# Reading an antibody interface with YozE, swap by swap

The starting design was an antibody Fv, a pair of heavy-chain and light-chain variable domains, with no reliably predicted way of sitting on its target, the UPF0346 protein YozE. Every structure and binding verdict here came from computation, not measurement.

Target sequence: MKSFYHYLLKYRHPKPKDSISEFANQAYEDHSFPKTSTDYHEISSYLELNADYLHTMATFDEAWDQYESEVHGR

Starting design: VH: EVQLVQSGAEVKKPGSSVKVSCKASGGSFRDSYFSWVRQAPGQGLEWMGGIIVIFGTPNYAQKFQGRVTITADESTSTAYMELSSLRSEDTAVYYCARAVARGEDAFIWGQGTLVTVSS VL: NFMLTQPHSVSESPGKTVTISCTRSSGSIISNSVYWYQQRPGSAPTTVIYRGDSRPSGVPDRFSGSIDSSSNSASLTISGLKTEDEADYYCQSRDPGSSVLVFGGGTKLTVL

Residues are numbered sequentially along each chain, not by an antibody numbering scheme. Each round altered the running best, which at first was the starting design.

## Round 1: Heavy-chain Tyr33 and Ala101

Two heavy-chain swaps came together: tyrosine 33 to alanine in CDR-H1, and alanine 101 to proline in CDR-H3. Neither old residue had dependable contacts. Relative to the running best, the pair made the predicted interaction weaker and was dropped. Losing a ring or stiffening a loop could each have hurt, but the pose stayed too uncertain to tell.

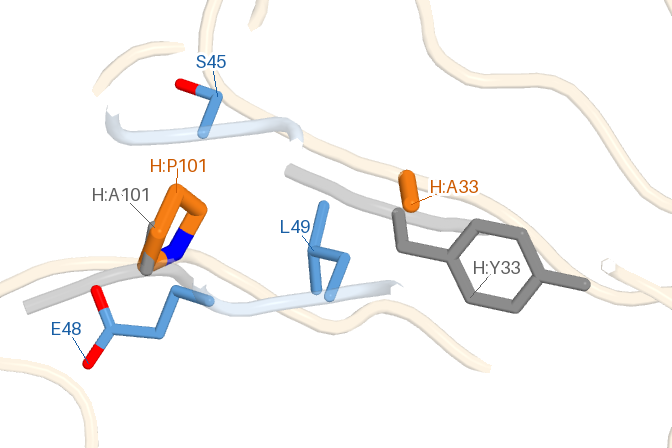
Heavy-chain tyrosine 33 to alanine and alanine 101 to proline, with old side chains gray, new ones orange, and target Ser45, Glu48 and Leu49 blue. In every panel, a dashed line is a polar contact in that particular model; a bond that most other predictions lack is treated as absent in the text.

## Round 2: Heavy-chain Ala101 and light-chain Asn32

Heavy-chain alanine 101 to asparagine was paired with light-chain asparagine 32 to arginine in CDR-L1, again with the original contacts unknown. Taken together, the swaps appeared to disfavor modelled binding. Both enlarged a side chain, but no clear pose emerged to explain the result.

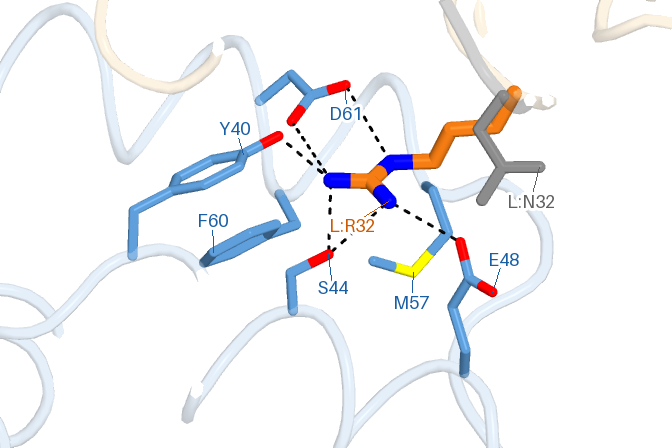
Light-chain asparagine 32 to arginine near target Tyr40, Ser44, Glu48 and Asp61, with the old binder overlaid on the new pose.

## Round 3: Light-chain Asn32

Light-chain asparagine 32 to tyrosine replaced a small amide, its partners still unknown, with an aromatic ring. With tyrosine in place, the target was predicted to be engaged worse than by the running best. The placement remained uncertain, and so did the cause.

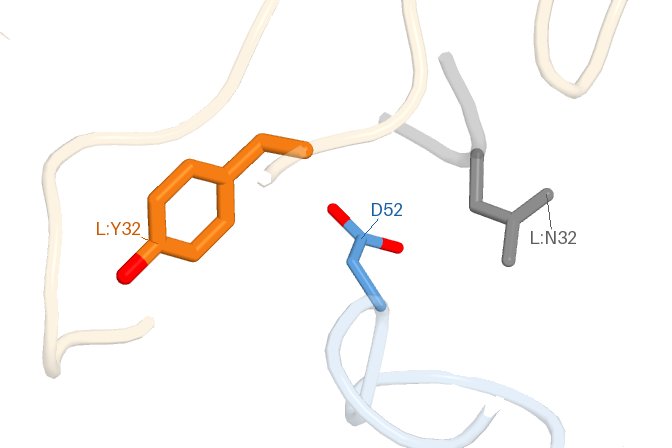
Light-chain asparagine 32 to tyrosine near target Asp52, with the old binder overlaid on the new pose.

## Round 4: Heavy-chain Ile54

Heavy-chain isoleucine 54 to glutamine changed a hydrophobic CDR-H2 residue with no established contacts. Following the swap, the target was expected to be bound worse than by the running best. The position may have preferred a nonpolar side chain, though no trustworthy pose showed why.

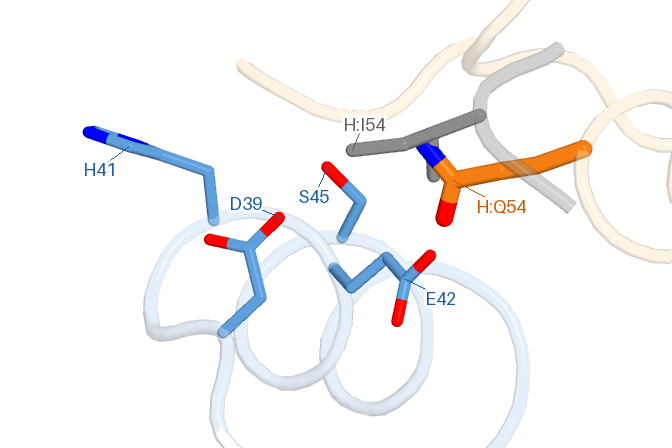
Heavy-chain isoleucine 54 to glutamine, with target Asp39, His41, Glu42 and Ser45.

## Round 5: Light-chain Gly97

Light-chain glycine 97 to serine added a small side chain in CDR-L3, where contacts were likewise unresolved. The swap was expected to improve binding greatly, and it entered the running best.

The complex now had a credible pose, in which the serine only grazed target Glu29 and His31. Such slight contact hardly explained the gain. Serine is less flexible than glycine, so it may have steadied the loop.

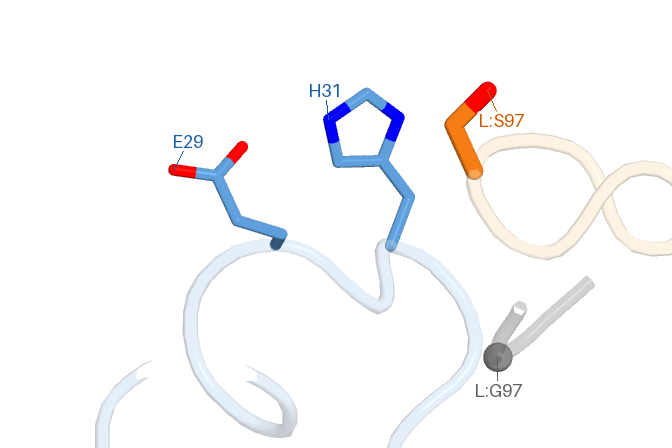
Light-chain glycine 97 to serine near target Glu29 and His31, with the old binder overlaid on the new pose.

## Round 6: Light-chain Ile30 and Arg94

The light chain took isoleucine 30 to tyrosine in CDR-L1 and arginine 94 to serine in CDR-L3. Ile30 had rested against target Asp52. Arg94 had formed a salt bridge with that aspartate and hydrogen bonds to target Asn50 and the Leu49 backbone.

Relative to the running best, the pair made the computed interaction far weaker, and the pose became unreliable again. Losing the arginine's charge and reach was a plausible cause, although the tyrosine could also have contributed.

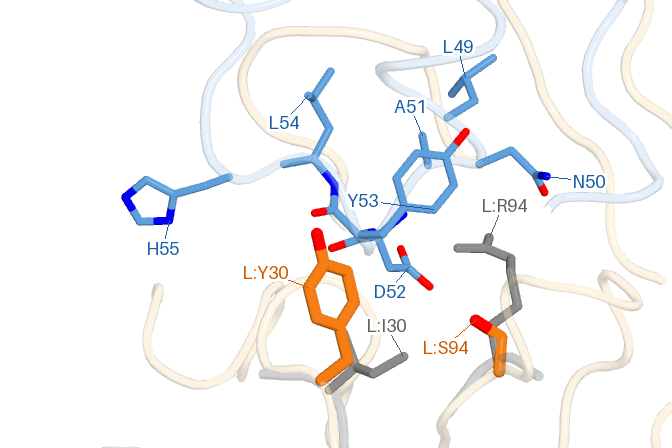
Light-chain isoleucine 30 to tyrosine and arginine 94 to serine, overlaid on the earlier design's pose near target Leu49, Asn50 and Asp52.

## Round 7: Heavy-chain Asp105

Heavy-chain aspartate 105 to lysine reversed the charge of a CDR-H3 residue that had only brushed target Glu48. Taken on its own, the swap appeared to favor predicted binding strongly, and it was carried forward. The lysine formed a salt bridge with that glutamate, probably turning repulsion between acids into attraction.

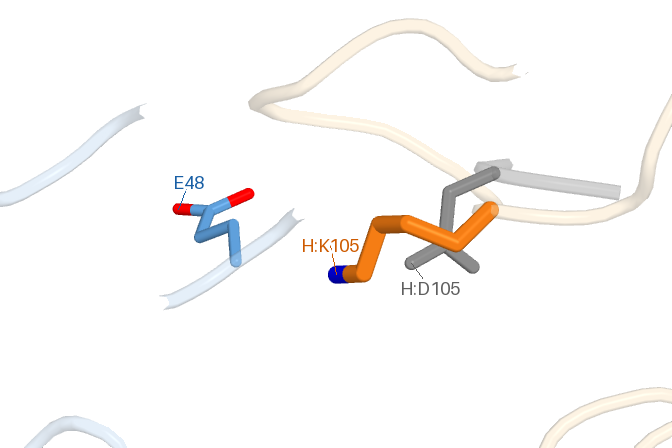
Heavy-chain aspartate 105 to lysine beside target Glu48.

## Round 8: Heavy-chain Phe55 and light-chain Pro96

Heavy-chain phenylalanine 55 to isoleucine in CDR-H2 accompanied light-chain proline 96 to isoleucine in CDR-L3. The phenylalanine had lain against target Pro34, Glu42 and Tyr46, while the proline had skimmed target Glu29, Asp30 and Tyr53. With both swaps in place, the modelled target was engaged better than by the running best, and both were kept.

Heavy-chain Ile55 retained the same partners, and light-chain Ile96 settled against target Asp52 and Tyr53. Elsewhere, heavy-chain Ile52 gained contact with target Leu49, while light-chain Asn32 and Ser33 gained hydrogen bonds to target Asp52. A closer fit around that aspartate may have helped, but neither swap could be credited alone.

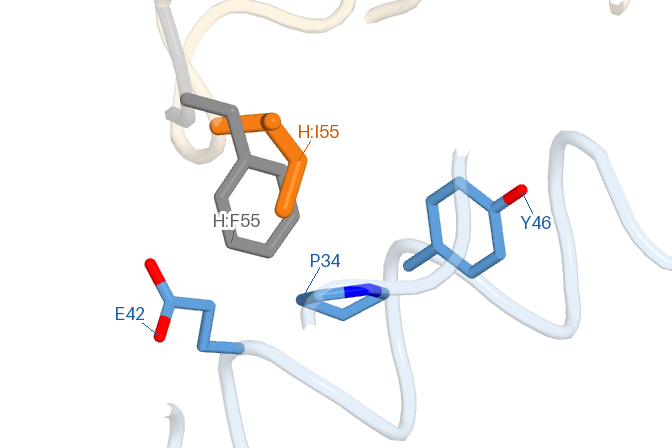
Heavy-chain phenylalanine 55 to isoleucine, with target Pro34, Glu42 and Tyr46.

## Round 9: Heavy-chain Ile52 and Arg102

The heavy chain took isoleucine 52 to phenylalanine in CDR-H2 and arginine 102 to asparagine in CDR-H3. Ile52 had nestled against target Tyr46, Leu49 and Asn50. Arg102 had hydrogen-bonded to target His41, Ser44 and Ser45, and through its own backbone to Glu48. Following these swaps, the target was predicted to be bound far worse than by the running best.

The phenylalanine met target Ser45, Tyr46 and Leu49, but the asparagine made only glancing contacts, and nearby packing shifted. It was probably too short to replace the arginine's bonds along the helix, though the bulkier ring may have shared the blame.

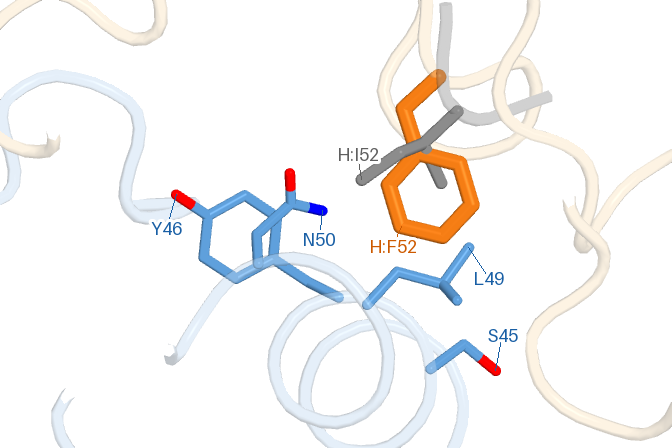
Heavy-chain isoleucine 52 to phenylalanine, with target Ser45, Tyr46, Leu49 and Asn50.

## Round 10: Heavy-chain Ala101

Heavy-chain alanine 101 to serine added a hydroxyl to a residue tucked against target Ser45, Glu48 and Leu49. The swap was expected to weaken binding.

The serine gained a hydrogen bond to target Ser45, but heavy-chain Arg102 lost its bonds to target His41 and Ser45. The hydroxyl seemed to compete with a more useful neighbor.

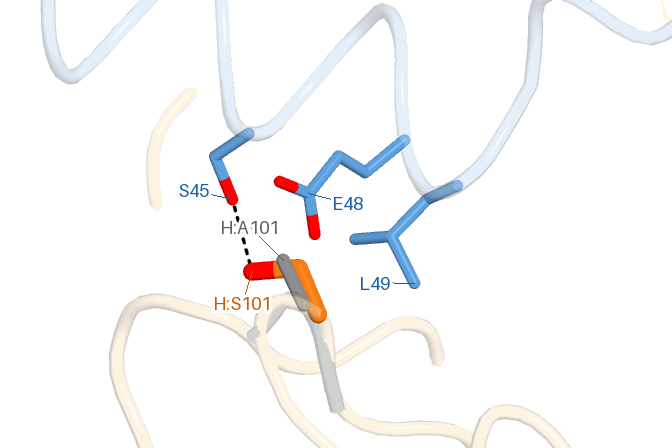
Heavy-chain alanine 101 to serine, with target Ser45, Glu48 and Leu49.

## Round 11: Light-chain Ile29 and Asn32

Light-chain isoleucine 29 to lysine and asparagine 32 to histidine both fell in CDR-L1. Ile29 had made no lasting target contact, whereas Asn32 had hydrogen-bonded to the backbone of target Asp52. Relative to the running best, the pair made the predicted interaction weaker.

The lysine found no steady partner, and the histidine merely brushed target His55. Light-chain Arg51 in CDR-L2 also lost its salt bridge to target Asp52. A looser hold on that aspartate was the likely cost, whichever swap caused it.

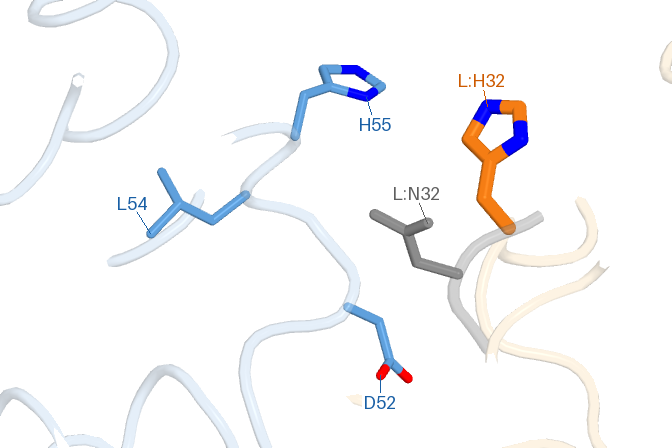
Light-chain asparagine 32 to histidine, with target Asp52, Leu54 and His55.

## Round 12: Light-chain Ser33

Light-chain serine 33 to histidine enlarged a CDR-L1 residue that had hydrogen-bonded to target Asp52. By itself, the swap appeared to disfavor computed binding sharply.

The histidine still lay against the aspartate but bonded through its own backbone instead. Farther off, light-chain Ser97 and Ser99 lost their hydrogen bonds to target His31 and Asn50, respectively. The ring may have been too large to let the light chain sit closely.

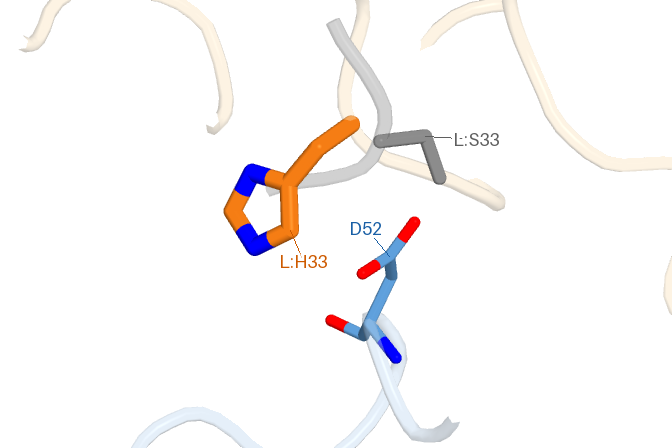
Light-chain serine 33 to histidine beside target Asp52.

## Round 13: Light-chain Asn32

Light-chain asparagine 32 to arginine returned, this time alone. The asparagine had leaned on target Asp52 and bonded to its backbone. With arginine in place, the target was predicted to be engaged about as well as by the running best, so asparagine stayed.

The arginine preserved that bond and added others to target His55 and the Leu54 backbone, while light-chain Ser33 lost its bond to target Asp52. The gains and the loss may have cancelled out.

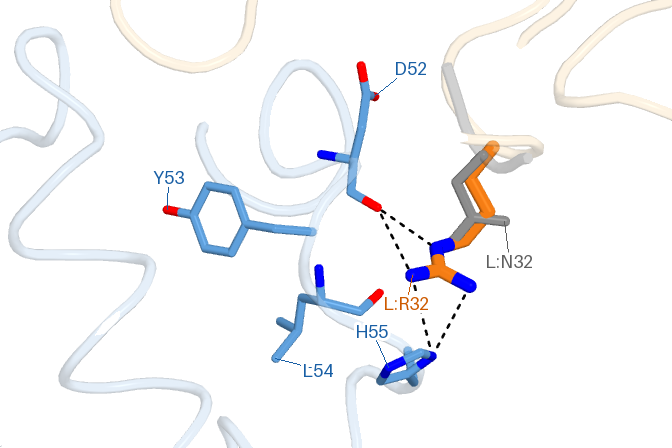
Light-chain asparagine 32 to arginine, with target Asp52, Tyr53, Leu54 and His55.

## Round 14: Heavy-chain Asp31

Heavy-chain aspartate 31 to leucine replaced a CDR-H1 residue that had hydrogen-bonded to target His41 and Ser45. Following the swap, the target was expected to be bound far worse than by the running best.

The leucine only skimmed target Ser45 and Leu49. Heavy-chain Arg102 lost its bond to target Ser45, and heavy-chain Lys105 its salt bridge to target Glu48. The aspartate had probably anchored a polar network that a hydrocarbon side chain could not support.

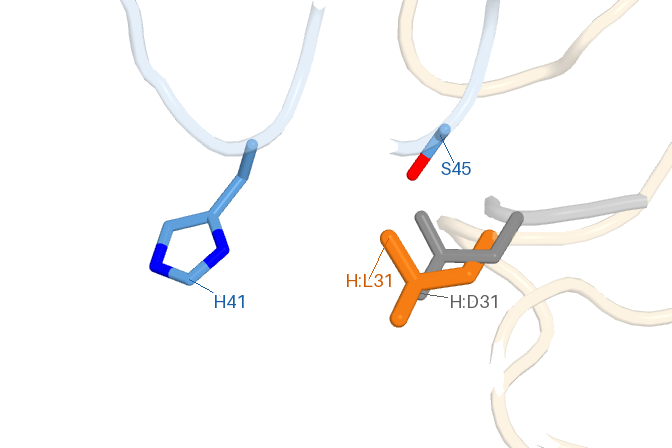
Heavy-chain aspartate 31 to leucine, with target His41 and Ser45.

## Round 15: Heavy-chain Asp31 and Val100

Heavy-chain aspartate 31 to asparagine removed the charge facing target His41 and Ser45. Alongside it, heavy-chain valine 100 to glutamine changed a CDR-H3 residue in faint contact with target Leu49. The pair was expected to weaken binding.

The glutamine remained just as peripheral. The asparagine kept the bond to target Ser45, but neither it nor heavy-chain Arg102 bonded to target His41. This suggested that the acid mattered, although its effect was not isolated.

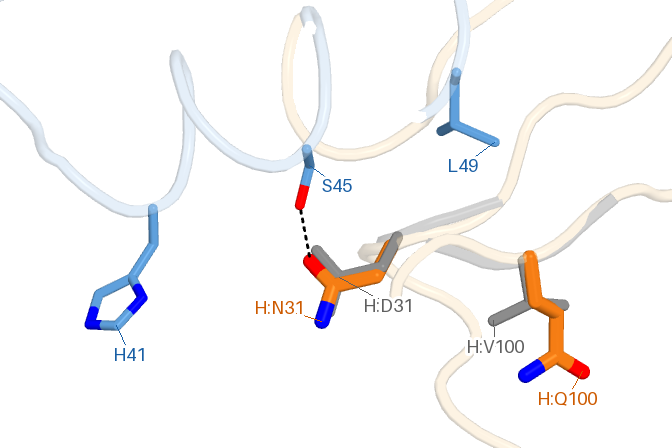
Heavy-chain aspartate 31 to asparagine and valine 100 to glutamine, with target His41, Ser45 and Leu49.

## Round 16: Light-chain Ile30

Light-chain isoleucine 30 to arginine put a positive charge where the isoleucine had rested against target Asp52. Relative to the running best, the swap made the modelled interaction weaker.

The arginine found no stable partner. Despite new contacts elsewhere, target Asp52 lost its hydrogen bond from light-chain Ser33 and its close packing with light-chain Arg94 and Ile96. The isoleucine's shape apparently served this spot better than another charge.

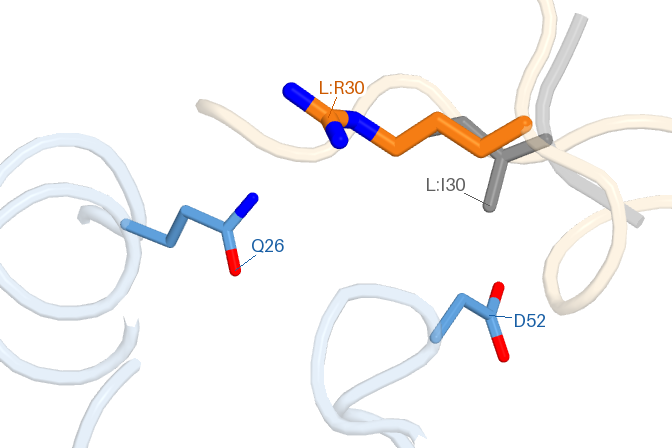
Light-chain isoleucine 30 to arginine, with target Gln26 and Asp52.

## The best design of the series

The top-ranked design carried light-chain glycine 97 to serine and proline 96 to isoleucine, plus heavy-chain aspartate 105 to lysine and phenylalanine 55 to isoleucine. It was predicted to bind far better than the start, with a confidently modelled interface.

Final design: VH: EVQLVQSGAEVKKPGSSVKVSCKASGGSFRDSYFSWVRQAPGQGLEWMGGIIVIIGTPNYAQKFQGRVTITADESTSTAYMELSSLRSEDTAVYYCARAVARGEKAFIWGQGTLVTVSS VL: NFMLTQPHSVSESPGKTVTISCTRSSGSIISNSVYWYQQRPGSAPTTVIYRGDSRPSGVPDRFSGSIDSSSNSASLTISGLKTEDEADYYCQSRDISSSVLVFGGGTKLTVL

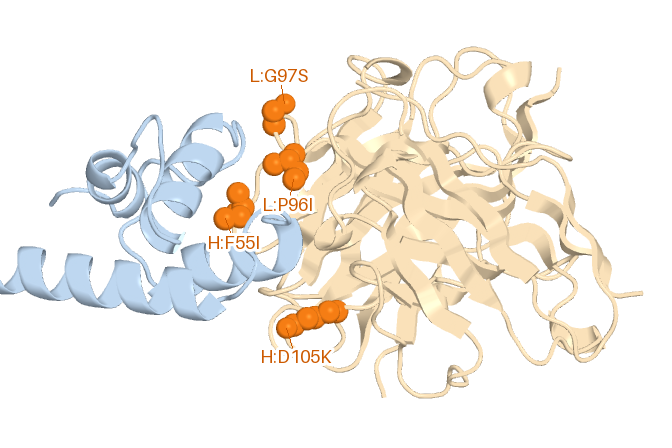
The whole final complex, with the target pale blue, the binder pale orange, and side chains that differ from the start as orange spheres.

## What YozE wants from a binder

Along the target helix bearing His41, Ser44, Ser45 and Glu48, the predictions favored polar heavy-chain partners: an acidic Asp31, a long, hydrogen-bonding Arg102 and a positive Lys105, with a small, nonpolar Ala101 among them. Heavy-chain Tyr33, Ile52, Ile54 and Ile55 supplied hydrophobic cover for target Pro34, Glu42, Tyr46 and Leu49.

On the adjoining target loop, they favored surrounding Asp52 with light-chain residues: Arg51 and Arg94 for charge, Ile30 and Ile96 for packing, a compact Ser33, and asparagine or arginine at position 32 to reach the target backbone. Light-chain position 97, whose backbone bonded to that of target His31 in the final design, fared much better as serine than as glycine.

The predictions argued against bulk at light-chain 33, a hydrophobic residue at heavy-chain 31, and an acid facing target Glu48. They also discouraged adding a hydrogen bond or charge at the expense of contacts that neighboring residues already made.